User: What surface does this nanobody cover on its target, a RES domain-containing protein from Xanthomonadales?

Target: MCWPPTRIAFWRPRSANTVRKRMPAGKPWVSKPPAMRPLAVGPIYWHVYHADYPPLSANPFSKARLALVDPEGGKKSPFGMFYLASDFAGALWEVVLRYVEPDDARNVRVDIATLAGMRAVRLRLRRDGAPVLELGQPGLRMLFAADSPESVAVASLIAEPDHHKTHTEAARLREDLIRVGVGDMPVLAWPSRQHNPSTVYLAYAPPMAADWWELVDEPQPLDTPAGHALIRAELERCGFHWVPLETNATPPPEEP

Starting nanobody: QVQLVESGGGLVQSGDSLRLSCTASGRSFSGLDVGWYRQAPGKRRELVADIAFYGKTEYADSVKGRFTISRDNTKDTVYLQMNSLKPEDTAVYYCNAVHELIPVEYWGKGTQVTVSS

In silico complex, binder last:
């Protein structure tokens, strides 16, 4: 999830004469109902949320990758966005660690104030899964031939740092699916830009609802010493070292 | 639960500067992305500038180089420094705050900026 550019996802005002262009090579996403696999029932999915809200709340104000945003800007979308990751590492790198910039000694500075209220929860799908549209390989072959211009365009889309460009394509995808008789948005799945071994899932509400999910365990707060230890363990697993932010106090030595 | 209050608007001449402030109450700005939007009469609301919770800024092309957004989390305040103001900058300016994990947007009531030619 590409958080910071998504906050400015309202289109900049363009001249009234500017023609909008589609991101993939101008071809429709689908010309017939795509064959889709069900979202798997057995695996654990990770979701990060804020403690002020229930863990299964979809966000109609999301401006993250492939969100279906309000076309007028600044208003509630008719869809809530619900992001999941295939594992804890994916959830952390997509939500908590996305902006981490290591120095030459592999030190990183995570501001603990940004963790306030954050929780991670493990979810299992209660029953038969919703269809999944796969935007990564090999599943993308169900939409476009491997190495086609369209496949390359989708690979670029899921790597695109400017999420505004992904919102236009998400809207086009919805229109194309409706055109071929698919009324409900499928779950979208793609490889995490922030942690490549992980898969990101986006479920749209509707049709996603809280009763799709079972909470496996109590949520894990990320703003406690235990949560910090989990984040530090993930950083160390990647060969990074969590060091304090620079303050107006004497800084610590920078040697590893 | 968050209440946003804008201040610093007014009437100025073309070429002048103004600084808008947005102050939060009820909750800290820590962890919030904060943006300034504006709406001229008869026009749609448009984004002017945004500052992420971690400090990254973005600007509309029409204000880039003239406006600067900044935040001071110790005062729960976000600023919009507006330099080289033009008549087309005339609008009501609104502060907006969101937490990316919270399904709510918070809006202030707005502050009028009028730039005479």
């Amino acid at each position: 999830m590409c958080w910071p550019p998504t906050r400015i996802a309202f289109w900049r005002p363009r001249s009234a004469n500017t023609v909008r262009k589609r991101m993939p090579a101008g071809k429709p996403w689908v010309s017939k109902p795509p064959a889709m696999r069900p979202l798997a029932v057995g695996p654990i999915y990770w979701h990060v949320y804020h403690a002020d809200y229930p863990p299964l709340s979809a966000n109609p104000f999301s401006k993250a990758r492939l969100a279906l945003v309000d076309p007028e800007g600044g208003k509630k979308s008719p869809f809530g966005m619900f992001y999941l990751a295939s594992d804890f590492a994916g959830a952390l790198w997509e939500v908590v660690l996305r902006y981490v910039e290591p120095d030459d000694a592999r030190n990183v500075r995570v501001d603990i104030a940004t963790l306030a209220g954050m929780r991670a929860v493990r979810l299992r799908l209660r029953r038969d899964g919703a269809p999944v549209l796969e935007l990564g390989q090999p599943g993308l072959r169900m939409l476009f031939a491997a190495d086609s211009p369209e496949s390359v365009a989708v690979a670029s889309l899921i790597a695109e740092p400017d999420h505004h460009k992904t919102h236009t394509e998400a809207a086009r995808l919805r229109e194309d699916l409706i055109r071929v008789g698919v009324g409900d948005m499928p779950v979208l799945a793609w490889p995490s830009r922030q942690h490549n071994p992980s898969t990101v899932y986006l479920a749209y509400a509707p049709p996603m609802a809280a009763d799709w999910w079972e909470l496996v365990d109590e949520p894990q707060p990320l703003d406690t010493p235990a949560g910090h230890a989990l984040i530090r363990a993930e950083l160390e697993r990647c060969g990074f070292h969590w060091v304090p932010l620079e303050t107006n106090a004497t800084p610590p030595p920078e040697e590893p | 639960q968050v209440q946003l209050v804008e201040s610093g608007g007014g009437l100025v001449q073309s070429g002048d500067s103004l600084r808008l402030s947005c102050t939060a109450s009820g909750r800290s700005f820590s962890g919030l992305d904060v943006g300034w939007y504006r709406q001229a009469p008869g026009k749609r609301r448009e984004l002017v500038a945004d500052i992420a919770f971690y400090g990254k800024t973005e600007y509309a092309d029409s204000v880039k180089g003239r406006f600067t957004i900044s935040r001071d989390n110790t005062k729960d305040t976000v600023y919009l420094q507006m330099n080289s103001l033009k008549p087309e900058d005339t609008a009501v300016y609104y502060c907006n705050a969101v937490h990316e994990l919270i399904p709510v947007e918070y809006w202030g009531k707005g502050t009028q900026v009028t730039v005479s030619s």

Reply: It covers a patch made largely of loops, with some helix and strand. The binder's CDR3 lies against target residues including Tyr53, Asn59 and Val95, while its CDR2 meets target Tyr99. Numbering runs sequentially along each chain, without an antibody scheme. The structures and binding outcomes are all predictions, with no measurements behind them.

User: Is predicted binding lower or higher after Tyr54→Lys in the binder's CDR2?

Reply: Essentially the same. Lysine rests against target Tyr99, as tyrosine does. The pose shifts, adding a salt bridge from binder Lys56 to target Asp162 and trading some CDR3 contacts for others, so gains and losses may cancel. The starting design remains the parent, meaning the best design so far.

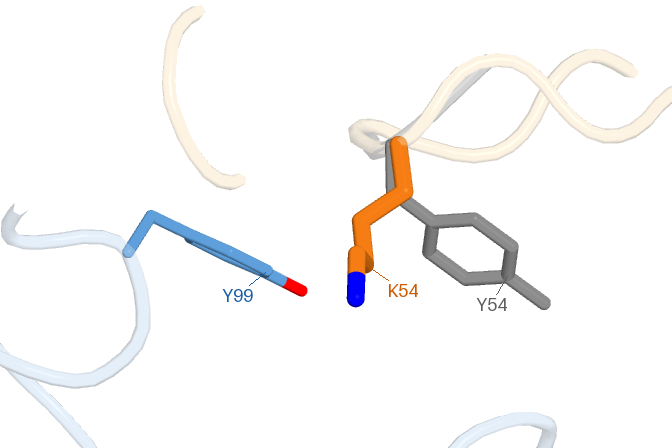
Tyr54→Lys beside target Tyr99, with the old binder laid onto the new pose, the old side chain gray, the new one orange and target residues blue. The close-ups each come from a single predicted structure, whose polar contacts are dashed; the text counts only contacts that most of the models share.

User: Does the Val98→Ala candidate, changed in CDR3, bind more tightly or more loosely than the parent?

Reply: More tightly, by prediction. Neither side chain keeps steady contact with the target, but the pose shifts and binder Glu105 gains a salt bridge to target Lys63. The smaller residue may help indirectly by letting the loop settle differently. Ala98 is carried forward.

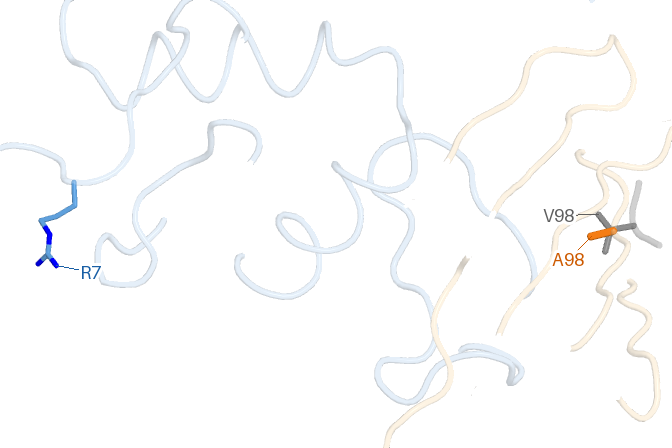
Binder Val98→Ala, shown with target Arg7.

User: Were the binder to carry Leu101→Phe in CDR3, how would it fare?

Reply: It is predicted to do worse than the parent. Leucine nestles against target Val48, Tyr49, Val95 and Met118. In a shifted pose, phenylalanine keeps Val95, meets target Tyr83 and Arg98, and makes a backbone hydrogen bond to target Asn59. These contacts apparently do not repay the lost hydrophobic packing, and the parent stays.

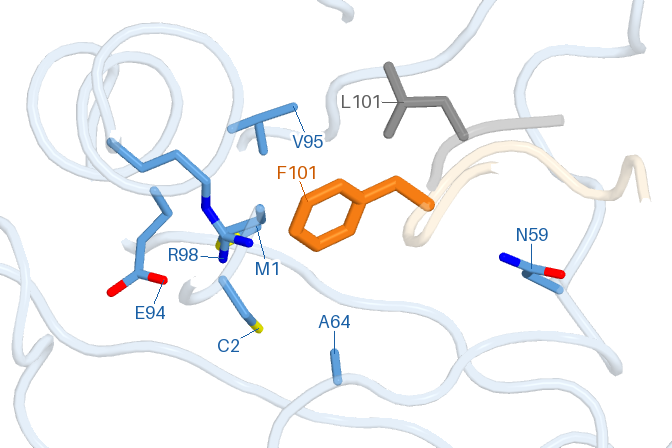
Leu101→Phe among target residues including Asn59, Val95 and Arg98.

User: Is binding lower or higher after Tyr54→Leu?

Reply: Lower, as computed. In this parent, binder Tyr54 lies against target Arg98 and Tyr99. Leucine may lack the reach of tyrosine or lysine, but the candidate has no reliable pose in which to check that. It is set aside.

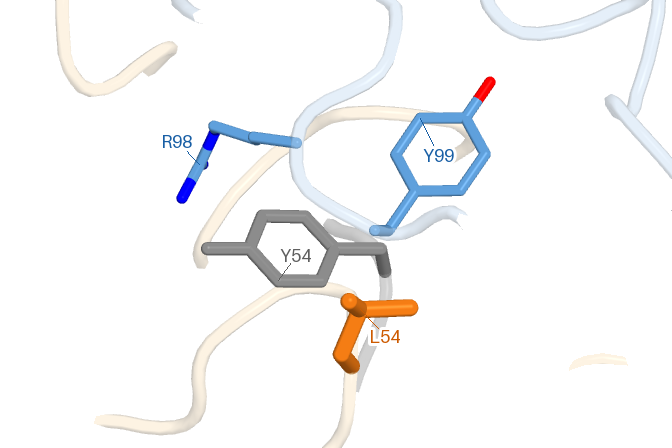
Tyr54→Leu with target Arg98 and Tyr99.

User: Does Ile102→Arg in CDR3 make binding tighter or looser?

Reply: Far looser, in the prediction. Isoleucine sits against the rings of target His50 and Tyr53, a spot that plausibly suits a compact hydrophobic group better than a long, charged one. Arginine's contacts are unknown because the pose is uncertain. Ile102 stays.

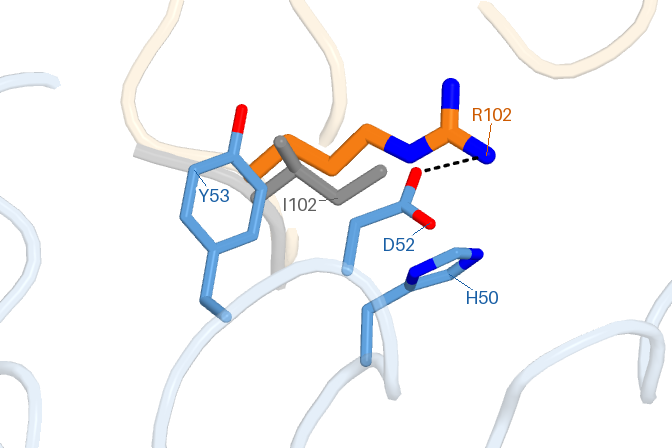
Ile102→Arg with target His50, Asp52 and Tyr53.

User: How would the binder fare with both Lys56→Tyr in CDR2 and Leu101→Phe?

Reply: Far better than the parent, the predictions say. Binder Lys56 hydrogen-bonds to the backbone of target Pro161, whereas tyrosine lies against both Pro161 and Asp162. Binder Phe101 trades leucine's contacts for target Ala64 and Tyr83, keeping Val95. As the pose shifts, target Lys63 loses binder Glu105 but gains a hydrogen bond from binder Tyr37 and a salt bridge from binder Asp50, which also bonds to target His164. Binder Phe53 leaves target Thr114.

Since Phe101 alone does worse, Tyr56 appears important, perhaps because aromatic rings sit well against proline. Whether it needs Phe101 is unresolved. Both substitutions enter the parent.

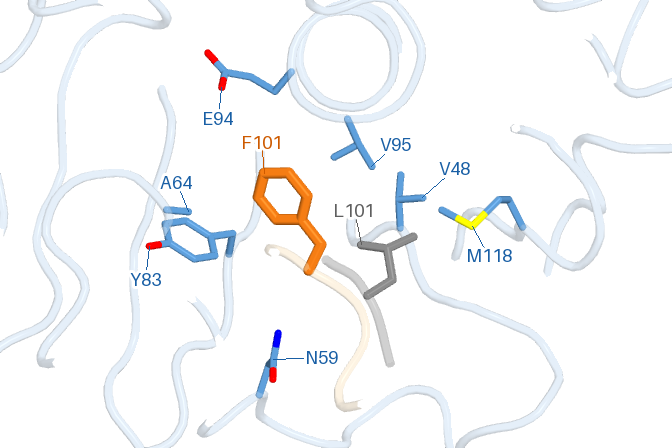
Leu101→Phe among target residues including Ala64, Tyr83 and Val95.

User: On this parent, is binding lower or higher after Tyr54→Leu?

Reply: Predicted binding is far lower. Binder Tyr54 now touches target Arg98 and His163 and hydrogen-bonds to the His163 backbone. Leucine, in a shifted pose, meets only target Tyr99. Losing both ring and hydroxyl probably accounts for the drop, and tyrosine is kept.

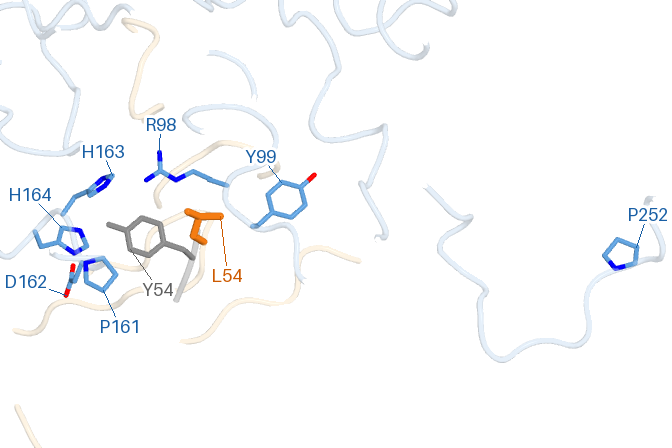
Tyr54→Leu with target residues including Arg98, Tyr99 and His163.

User: Does a candidate with Tyr54→His and Tyr56→Gly bind more tightly or more loosely?

Reply: Far more loosely, as modelled. Histidine is shorter than the tyrosine that reaches target His163, and glycine has no side chain to lay against target Pro161 and Asp162. No dependable pose emerges, and the blame cannot be divided between the substitutions. Neither is kept.

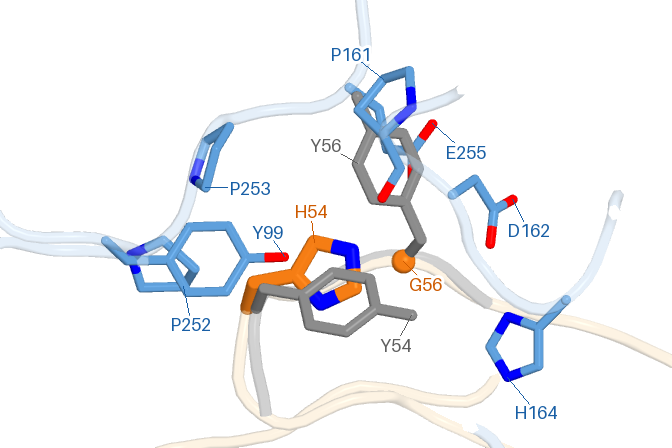
Tyr54→His and Tyr56→Gly laid onto the parent's pose, with target residues including Tyr99, Pro161, Asp162 and His164.

User: Were it to carry Tyr54→Leu with Glu100→Asp in CDR3, how would it fare?

Reply: It is expected to fare worse. Leucine again meets only target Tyr99. Aspartate keeps glutamate's backbone hydrogen bonds to target Asn59 and Ser62 and its contact with Ala64. The shorter acid loses the salt bridge to target Arg98 and the bond to target His163, bonding instead to the target's Lys63 backbone. The drop is smaller than with Leu54 alone, so aspartate may compensate partly in this shifted pose. The parent stands.

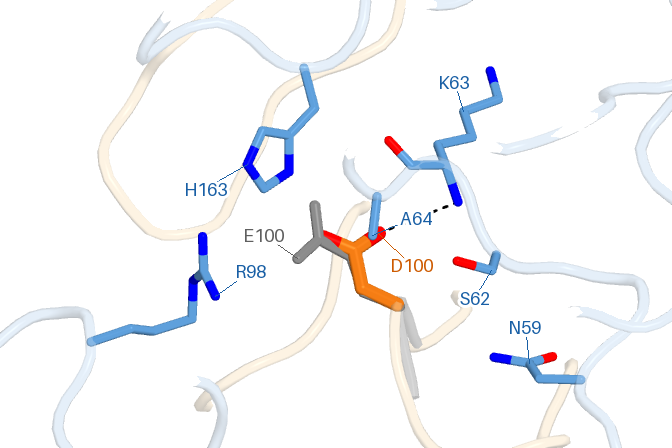
Glu100→Asp with target residues including Asn59, Ser62, Lys63, Arg98 and His163.

User: Is binding lower or higher after Phe53→Ala in the binder's CDR2?

Reply: Higher, by prediction. Alanine still touches target Tyr99, while binder Tyr54 loses its contact with target Arg98. The contacts do not explain the gain, though the ring may be more bulk than this spot needs. Ala53 joins the parent.

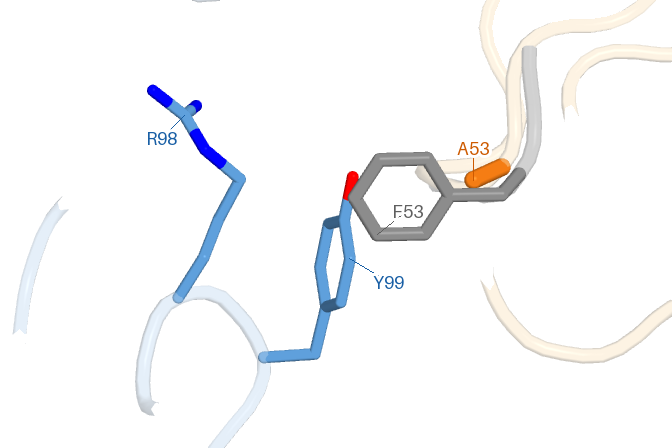
Binder Phe53→Ala beside target Arg98 and Tyr99.

User: Do Tyr56→Gly and Ile102→Val together tighten or loosen binding?

Reply: They loosen predicted binding greatly. Glycine only grazes target Asp162 and His164, in place of tyrosine's packing against Pro161 and Asp162. Valine keeps target Met118 and the backbone bond to Asn59, but swaps target His50 and Tyr53 for Val48 and Tyr49. Binder Tyr54 gains hydrogen bonds, while framework contacts with target Lys63 and Glu72 disappear. Lost packing at either position could be responsible, and the parent is unchanged.

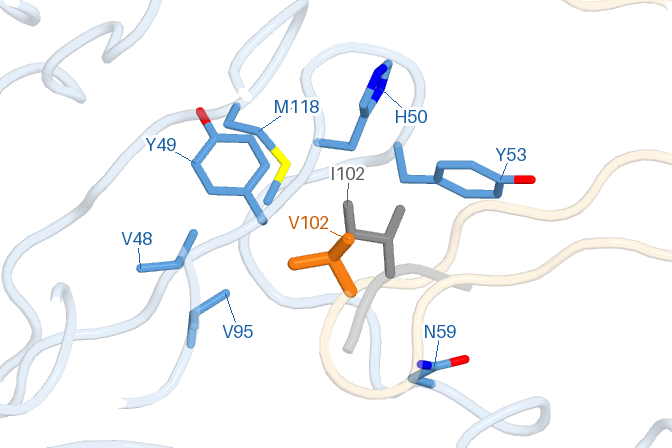
Ile102→Val with target residues including Val48, Tyr49, His50 and Tyr53.

User: How would Glu58→Asn in CDR2 fare alongside Ile102→Val?

Reply: Worse than the parent, as computed. Asparagine stays against target His164 but, being neutral, loses the salt bridge to target Lys63. Valine, a carbon smaller than isoleucine, holds target His50 and Met118 but misses Tyr53. Binder Arg44 also comes near the like charge of target Lys75. This pair alone cannot show which change matters, and neither is adopted.

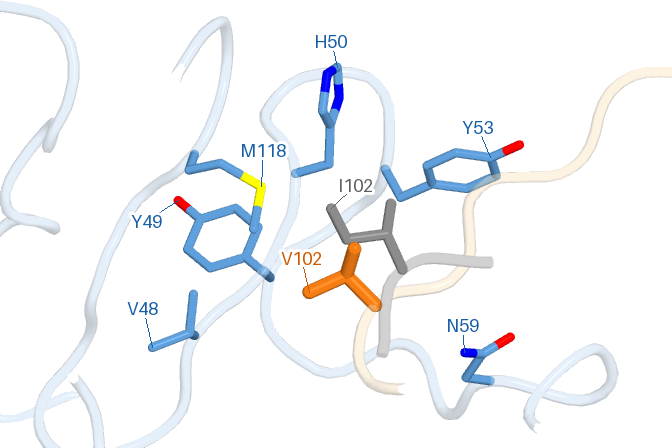
Ile102→Val with target residues including His50, Tyr53 and Met118.

User: Is binding lower or higher after Glu58→Asn alone?

Reply: Neither; predicted binding is about the same. The salt bridge to target Lys63 goes again, and binder Arg44 again nears target Lys75. The bridge seems dispensable, perhaps because binder Asp50 also pairs with that lysine. This points to Val102 as the liability in the previous candidate. The parent keeps Glu58.

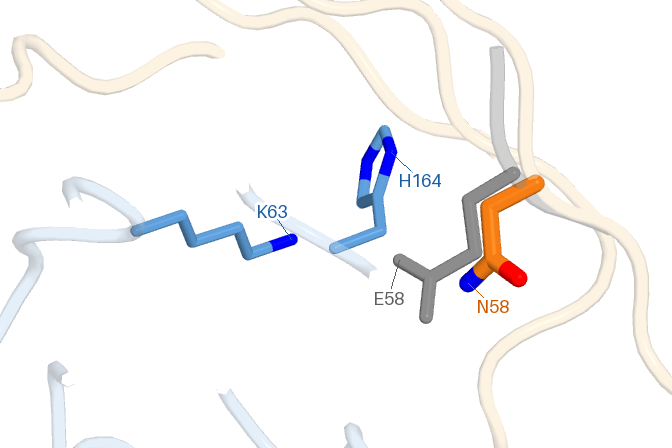
Glu58→Asn with target Lys63 and His164.

User: Does Glu58→Asn with Pro103→Ala in CDR3 bind more tightly or more loosely?

Reply: Far more loosely, in the prediction. Asparagine again keeps only target His164. Alanine retains proline's contacts with target Tyr53 and Asn59 and adds Ser57, but the pose shifts. Binder Glu100 gains a salt bridge to target Arg98 yet loses its backbone bond to Asn59, and binder Ile102 leaves target Tyr53. Since Asn58 alone changes little, losing proline is the likely cause, perhaps because its ring holds the loop in shape. The candidate is dropped.

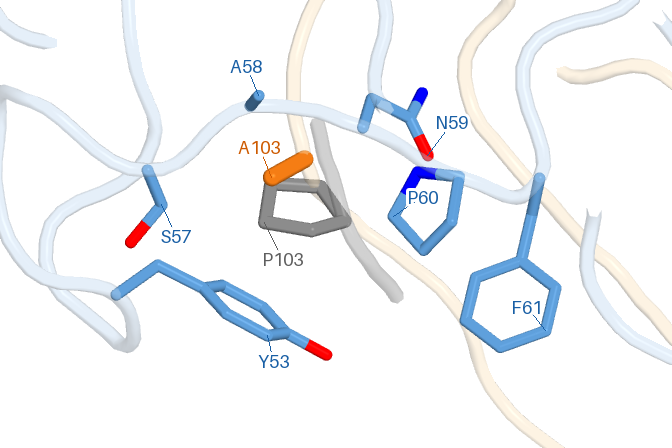
Pro103→Ala with target residues including Tyr53, Ser57 and Asn59.

User: Which design comes out best, and what does this target want?

Reply: The best carries Phe53→Ala, Lys56→Tyr, Val98→Ala and Leu101→Phe. It is predicted to bind far better than the start, with a confidently modelled interface.

Final nanobody: QVQLVESGGGLVQSGDSLRLSCTASGRSFSGLDVGWYRQAPGKRRELVADIAAYGYTEYADSVKGRFTISRDNTKDTVYLQMNSLKPEDTAVYYCNAAHEFIPVEYWGKGTQVTVSS

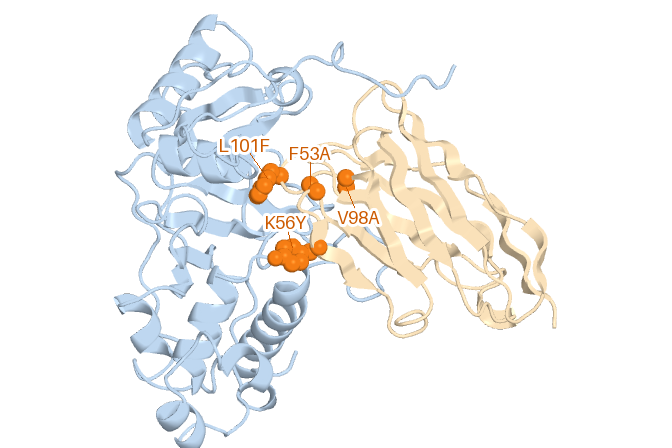
The final complex, with the target pale blue, the binder pale orange and the side chains that differ from the start as orange spheres.

In CDR3, the predictions favor hydrophobic side chains on a backbone that bonds to target Asn59 and Ser62. Binder Ile102 fits against target His50, Tyr53 and Met118, with binder Pro103 beside it. Binder Phe101 meets target Ala64, Tyr83 and Val95, but is favored only in company with Tyr56.

In CDR2, they favor a small residue at 53 and tyrosines at 54 and 56, against the target stretch from Pro161 to His163. Binder Tyr37 and Asp50 supply polar partners for target Lys63, while the charge at binder 58 appears optional. Away from direct contact, alanine is preferred to valine at binder 98.

They disfavor arginine and probably valine at binder 102, leucine at 54, and the combinations that remove Tyr56 or Pro103.